Q: What surface of the target does this antibody Fv cover?

A: It covers a mostly helical face of an anti-sigma factor antagonist from Kibdelosporangium, where hydrophobic side chains lie among polar and charged ones. All structures and effects on binding discussed here are predictions, not measurements, and may be mistaken.

Q: The target sequence is: MSTDAFNQIIAVTTSRVGEVAVVHVVGDVDMSSVAPFASAVRRELDTCPTGLVMDLLDVGFCGSAGLNVLVQARNHAESTRTGVRLVATRPSVLRPLEIMGLTELFPVHQSVNAAVSACMTSTMTSTTQTVH

The starting Fv is: VH: QVQLVQSGAEVKKPGSSVKVSCKASGGIFELTMHIWVRQAPGQGLEWMGRILTAVGLVNYAQKFQGRVTITADKSTTTAYMELSSLRSEDTAVYYCARLAEIGDSFILDDWGQGTLVTVSS VL: DIQMTQSPSTLSASVGDRVTITCRASQSIDNDLAWYQQKPGKAPKLLIYKASNLQSGVPSRFSGSGSGTEFTLTISSLQPDDFATYYCQQLGSKYPTFGQGTKLEIK

The predicted pose of the binder on its target:
Amino acid sequence: MSTDAFNQIIAVTTSRVGEVAVVHVVGDVDMSSVAPFASAVRRELDTCPTGLVMDLLDVGFCGSAGLNVLVQARNHAESTRTGVRLVATRPSVLRPLEIMGLTELFPVHQSVNAAVSACMTSTMTSTTQTVH
Amino acid sequence: QVQLVQSGAEVKKPGSSVKVSCKASGGIFELTMHIWVRQAPGQGLEWMGRILTAVGLVNYAQKFQGRVTITADKSTTTAYMELSSLRSEDTAVYYCARLAEIGDSFILDDWGQGTLVTVSS
Amino acid sequence: DIQMTQSPSTLSASVGDRVTITCRASQSIDNDLAWYQQKPGKAPKLLIYKASNLQSGVPSRFSGSGSGTEFTLTISSLQPDDFATYYCQQLGSKYPTFGQGTKLEIK
Repeated sequence: MSTDAFNQIIAVTTSRVGEVAVVHVVGDVDMSSVAPFASAVRRELDTCPTGLVMDLLDVGFCGSAGLNVLVQARNHAESTRTGVRLVATRPSVLRPLEIMGLTELFPVHQSVNAAVSACMTSTMTSTTQTVH
Repeated sequence: QVQLVQSGAEVKKPGSSVKVSCKASGGIFELTMHIWVRQAPGQGLEWMGRILTAVGLVNYAQKFQGRVTITADKSTTTAYMELSSLRSEDTAVYYCARLAEIGDSFILDDWGQGTLVTVSS
Repeated sequence: DIQMTQSPSTLSASVGDRVTITCRASQSIDNDLAWYQQKPGKAPKLLIYKASNLQSGVPSRFSGSGSGTEFTLTISSLQPDDFATYYCQQLGSKYPTFGQGTKLEIK
């Protein structure tokens, strides 16, 4: 029995589509709930995936603790050349991203399929050598 | 209580540059947004630019693009604003402010004391 | 990008008066608007955030309302300490712009 499930008001699951890691988050992300999200992201990035998709579609609220996970993920991913993409549609997630200017650091998609597809297309394009 | 302390007043000649510092204390330096605002004598508040200190992401107001440089030093928790090619109309009080979070809202509750920059020949 | 227009530019009033200052945004900012009070030689002081929430330590005679493009700051019964300049600010984008200010003077 995992004590992580009993102590958290958040559900975090992971999946893979080829070499793209997907982290699915359900619930509100704040200082009291963020640990499983941060841990899952770090674990997936430690495998050096080609892409990381953070799926926030079912996040009701994303406070600064959750935004910090996104920033740390981007910094980690740069060291492993992992493409990072977000999936978010709710204003309660998009609004903090825009106010903090984080939409300049992350491509934001409306679906997991779009984000995964973009990771796969970008990887193929990057092996032919274009960097912005 | 005051958490942002700015450098002292400066008198500058036209064509020179000024670099104003803003030392921050308290709060979490990661994901700290510092903004710079100025106020010319008898005028309103004018936004100049901002920096997200964790990653060094900057955005400048169009009016100052090309003349303003905003930087941060994480080790000293200090933000800097440098304005070049100074003109008499740049005479103003320059403020730094820090974006804070209350619940699900962002606010500008922490302001520095202001730095008077006078540009005259 | 988002222009903030305050009115009036100057307002004369007496102690005890009810005053209203308005702020209009050039496009919808939902309720991402703040109000500040500034006295000469001082940094601005936050009064209201998110259009209607009173900041801690601000007297209850201050209130804010509005959403979208039209916002108001109301002082229900002016006190001598309230004569100052008032600014609105939108926080609905990464380019947080201010209104031009409303100077509240003693009549």

How are the residues named?

A: Binder residues carry HC or LC, for heavy or light chain, and residues without a prefix are the target's. Numbering is sequential along each chain. Every variant is built on, and compared with, the incumbent, the best design so far.

Q: What does HC L31Y/G103A with LC D32N do?

A: It underperforms the starting design in silico. HC L31 lies against S64, L67 and M100, whereas the tyrosine meets A65 and N68, and the binder shifts on the target. LC N32 still touches R95 but cannot keep the aspartate's salt bridge, and HC N59 loses its hydrogen bond to E104. HC position 103 only grazes F61 either way. The lost hydrophobic packing is a plausible cause, though this variant cannot separate the changes.

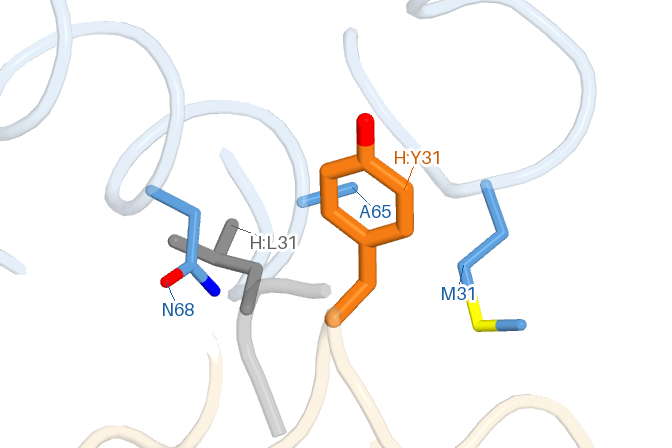
HC L31Y near M31, A65 and N68, with the old binder laid onto the new pose, the old side chain gray, the new one orange and target residues blue. Only one of the repeated predictions is pictured each time, with dashes for its possible hydrogen bonds; some don't hold up in repeat predictions, and the text doesn't count them.

Q: What about LC K94S?

A: It is computed to be about neutral, so the incumbent stays. The lysine rests against E104 and forms a salt bridge with it, while the short serine only brushes E98 and I99. The hydrogen bond from HC N59 to E104 also goes, but HC F106 gains contact with S64 and L67. Either the polar links to E104 add little or the new packing offsets their loss.

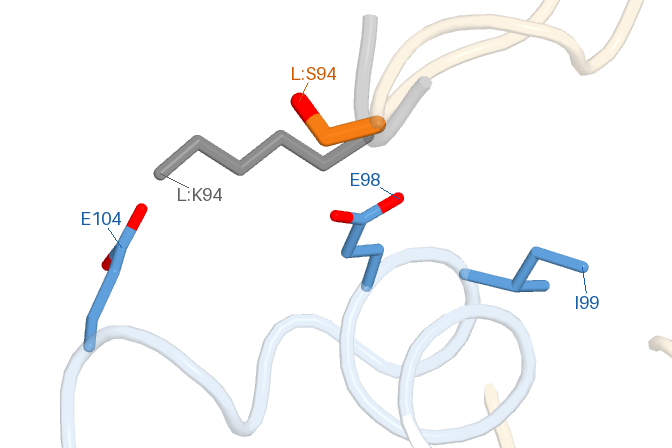
LC K94S beside E98, I99 and E104.

Q: How does HC M33E fare?

A: It underperforms by a wide margin in silico. HC M33 sits against M100, pairing two flexible, nonpolar side chains. The variant has no reliable pose, so its contacts are unknown, but burying a carboxylate against methionine would probably be costly.

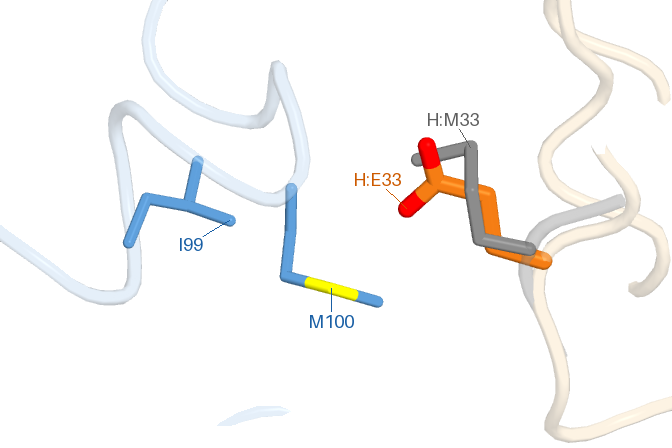
HC M33E near I99 and M100, with the variant laid onto the earlier design's pose.

Q: And LC D32Q?

A: The prediction hardly moves, and the aspartate stays. Glutamine gives up the salt bridge to R95 but still lies against that arginine, and LC K94 picks up contact with I99. A negative charge therefore seems dispensable here.

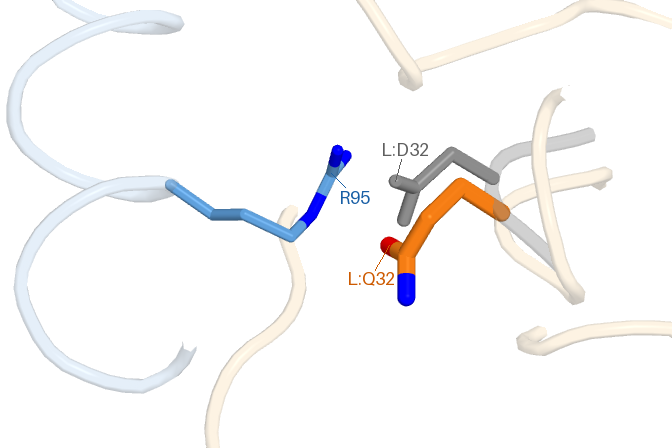
LC D32Q next to R95.

Q: What happens with HC R50S/L57D and LC L91Y?

A: The combination is computed to be highly unfavorable. In the incumbent, HC R50 donates a hydrogen bond to the backbone of I99, HC L57 covers G101, E104 and L105, and LC L91 lightly touches I99. The variant cannot be placed with confidence. Serine is probably too short to reach that backbone, and aspartate would bring negative charge toward E104, but the blame cannot be assigned to one change.

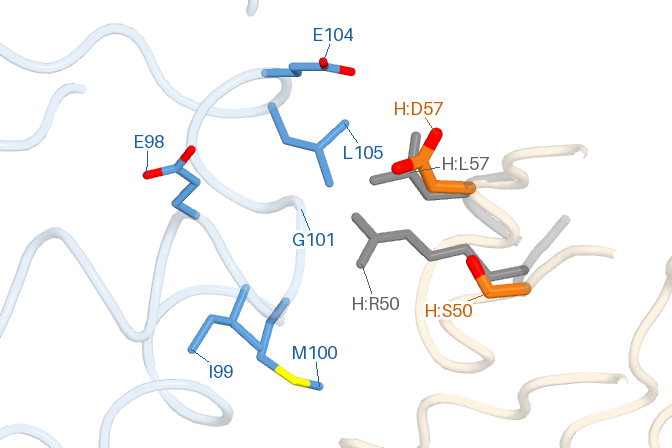
HC R50S/L57D with E98, I99, M100, G101, E104 and L105.

Q: What is the effect of HC V55A?

A: It roughly ties with the incumbent in silico and is not kept. Valine leans on L105, while alanine only skims V71 and L105. Trimming the side chain costs little, which suggests that this contact is peripheral.

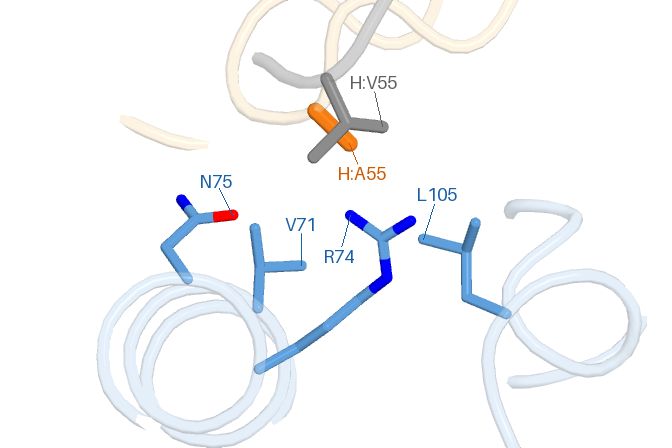
HC V55A among V71, R74, N75 and L105.

Q: How about HC E101M?

A: This variant outperforms the starting design in silico and becomes the incumbent. The glutamate touches S64 and hydrogen-bonds to its side chain and backbone. Methionine gives up those bonds and lies across G63, S64 and P96, while elsewhere the backbone of HC A54 gains a hydrogen bond to N75. A likely reading is that this spot suits a flexible nonpolar group better than a charge, which must shed water to make its bonds.

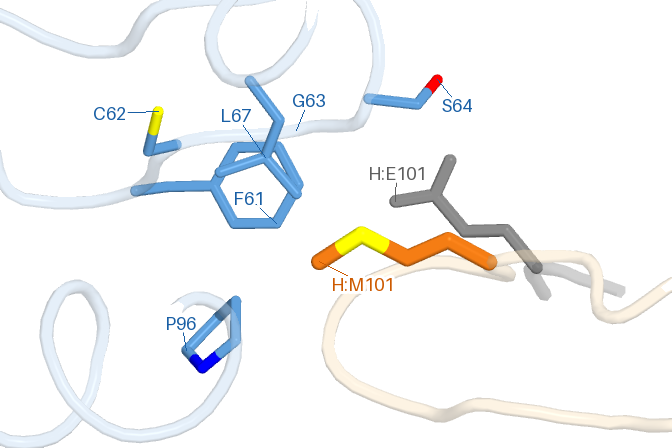
HC E101M with F61, C62, G63, S64, L67 and P96.

Q: What does HC L31I/N59D/G103V do on that background?

A: It is computed to be unfavorable and is dropped. HC L31, which touches N68 in this incumbent, becomes an isoleucine against L67 and M100, and HC V103 makes fuller contact with F61 than glycine does. However, HC D59 replaces a hydrogen bond to E104 with a negative charge close to that glutamate. Repulsion may outweigh the added packing, although none of these changes is tested alone.

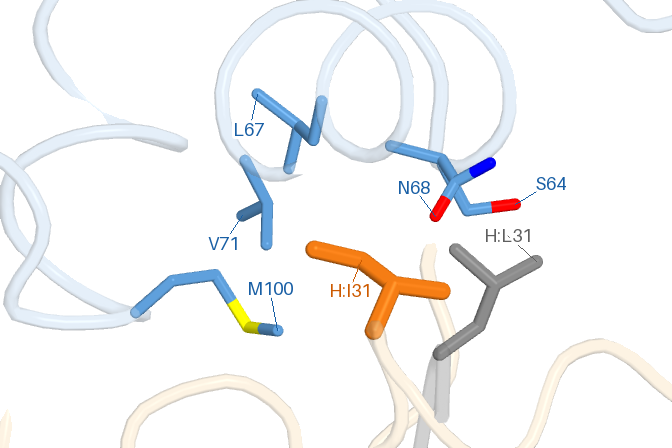
HC L31I near S64, L67, N68, V71 and M100.

Q: And HC R50L with LC D32N/G92S?

A: In silico, it underperforms badly. HC L50 touches M100, but its side chain cannot hydrogen-bond to the backbone of I99. LC N32 trades the salt bridge with R95 for a hydrogen bond and packing, and LC position 92 stays at the fringe. The binder also shifts: HC L52, A54 and V55 settle against M100, N68 and V71, while the same loop loses its bond to N75, the HC V55 contact with L105 and the HC L57 contact with G101. The arginine may help hold the pose, though the other changes cloud that inference.

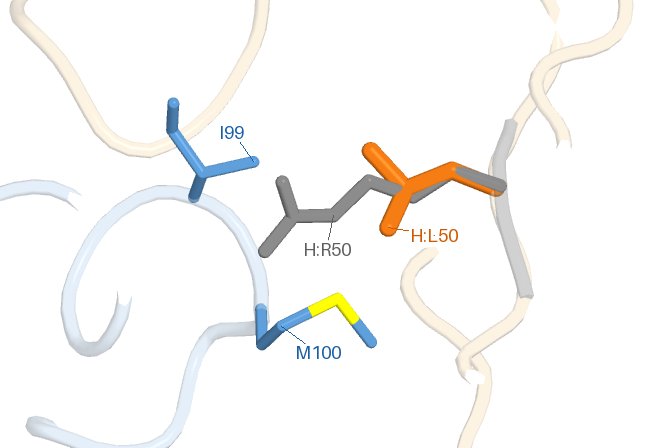
HC R50L beside I99 and M100, with the old binder laid onto the new pose.

Q: What comes of HC R50L/L57N/L99I?

A: The computed effect is strongly unfavorable. The changes remove the arginine that bonds to I99, put a polar amide where HC L57 covers G101 and L105, and reshape HC L99, which just reaches M100. No dependable pose emerges to show new contacts. Replacing HC R50 is a recurring suspect, but it is not isolated here.

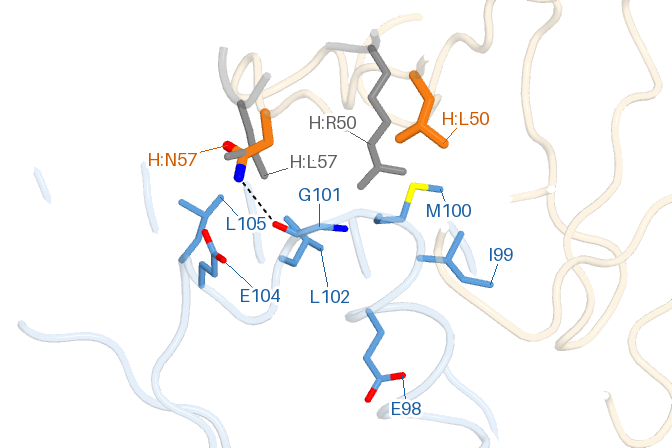
HC R50L/L57N with E98, I99, M100, G101, L102, E104 and L105.

Q: How does HC F29D/E30G/T32Y compare?

A: It outperforms the incumbent in silico and takes its place, keeping HC E101M. None of the old residues has a consistent contact with the target. Now HC D29 nestles against S64 and hydrogen-bonds to it, while its backbone bonds to N68. HC G30 grazes N68, and HC Y32 makes no lasting contact. The aspartate may give S64 the polar partner it lost with HC E101, and glycine may let the loop bend into place, but the credit belongs to the set.

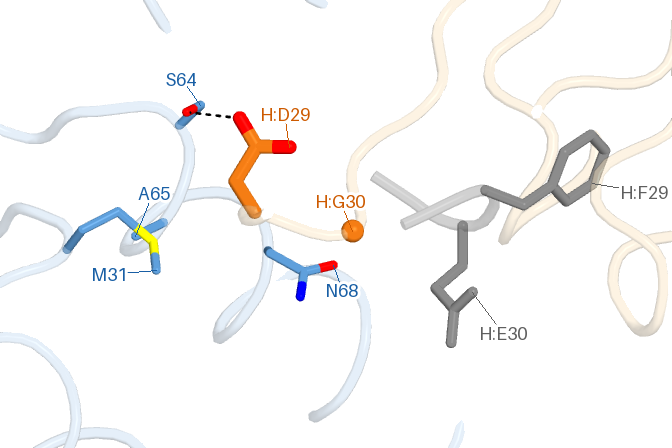
HC F29D/E30G near M31, S64, A65 and N68, with the old binder laid onto the new pose.

Q: What does HC R50L do alone?

A: It underperforms severely in silico, leaving no trustworthy pose. Leucine has neither the reach nor the donor groups with which arginine bonds to the backbone of I99, and it also lacks the charge. Since this change suffices here, losing the arginine probably contributes to the earlier results with serine and leucine too.

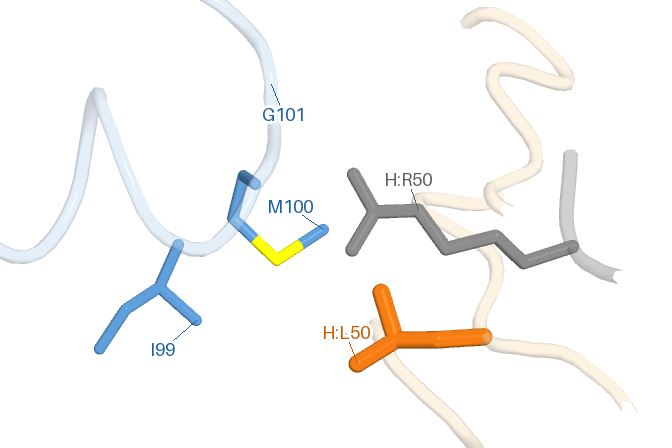
HC R50L next to I99, M100 and G101.

Q: And HC L31Y alone?

A: It is computed to be unfavorable, so leucine stays. In this incumbent, HC L31 fits against L67, V71 and M100, whereas tyrosine finds no stable contact. The ring may be too bulky for that hydrophobic patch, which agrees with its leaving L67 and M100 in the first variant.

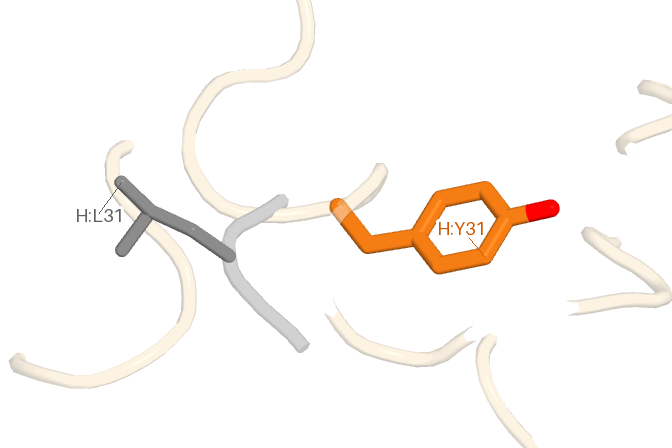
HC L31Y, with the old binder laid onto the new pose and no target residue close enough to be drawn.

Q: What about LC D30Y?

A: It comes out about level in silico and is not adopted. The aspartate has no regular partner on the target, and the tyrosine lies against R95. Aromatic rings often pair well with arginine, so the contacts do not explain the lack of gain.

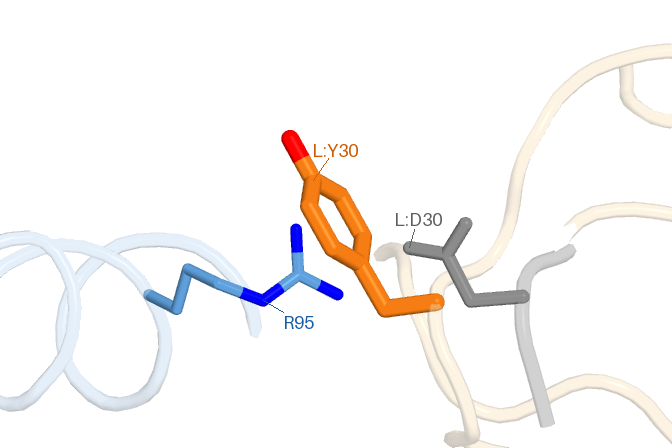
LC D30Y beside R95.

Q: Which design is best overall?

A: The one carrying HC F29D/E30G/T32Y/E101M, with the light chain unchanged. It far outperforms the starting design in silico, and its interface is predicted with confidence.

Its sequence is: VH: QVQLVQSGAEVKKPGSSVKVSCKASGGIDGLYMHIWVRQAPGQGLEWMGRILTAVGLVNYAQKFQGRVTITADKSTTTAYMELSSLRSEDTAVYYCARLAMIGDSFILDDWGQGTLVTVSS VL: DIQMTQSPSTLSASVGDRVTITCRASQSIDNDLAWYQQKPGKAPKLLIYKASNLQSGVPSRFSGSGSGTEFTLTISSLQPDDFATYYCQQLGSKYPTFGQGTKLEIK

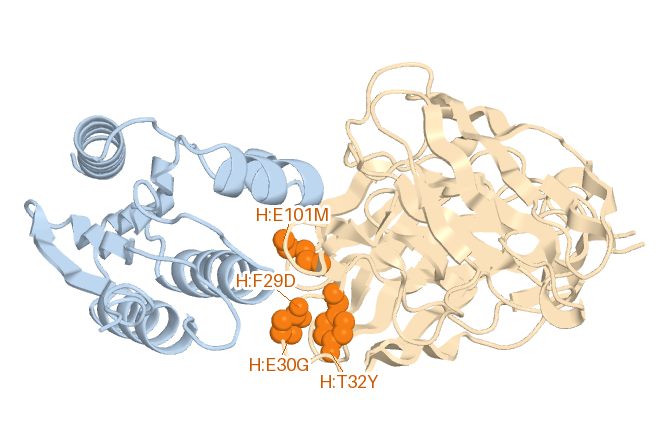
The whole final complex, with the target pale blue, the binder pale orange and the side chains that differ from the start as orange spheres.

Q: What does this target want from a binder?

A: The predictions favor a nonpolar center, with HC L31, M33 and F106 gathered around M100, HC L57 over G101 and L105, and HC M101 across F61, G63, S64 and P96. They also favor well-placed hydrogen bonds, above all from an arginine at HC position 50 to the backbone of I99. The loop carrying HC D29, G30 and Y32 is favored as a unit, with its aspartate engaging S64 and N68.

The salt bridges from LC D32 to R95 and LC K94 to E104 each appear replaceable, and HC position 55 and LC position 30 tolerate the changes tried. The predictions argue against replacing HC R50, putting glutamate at HC position 33 or putting tyrosine at HC position 31. Less certainly, since the evidence comes from combined changes, they also disfavor acidic side chains at HC positions 57 and 59, close to E104.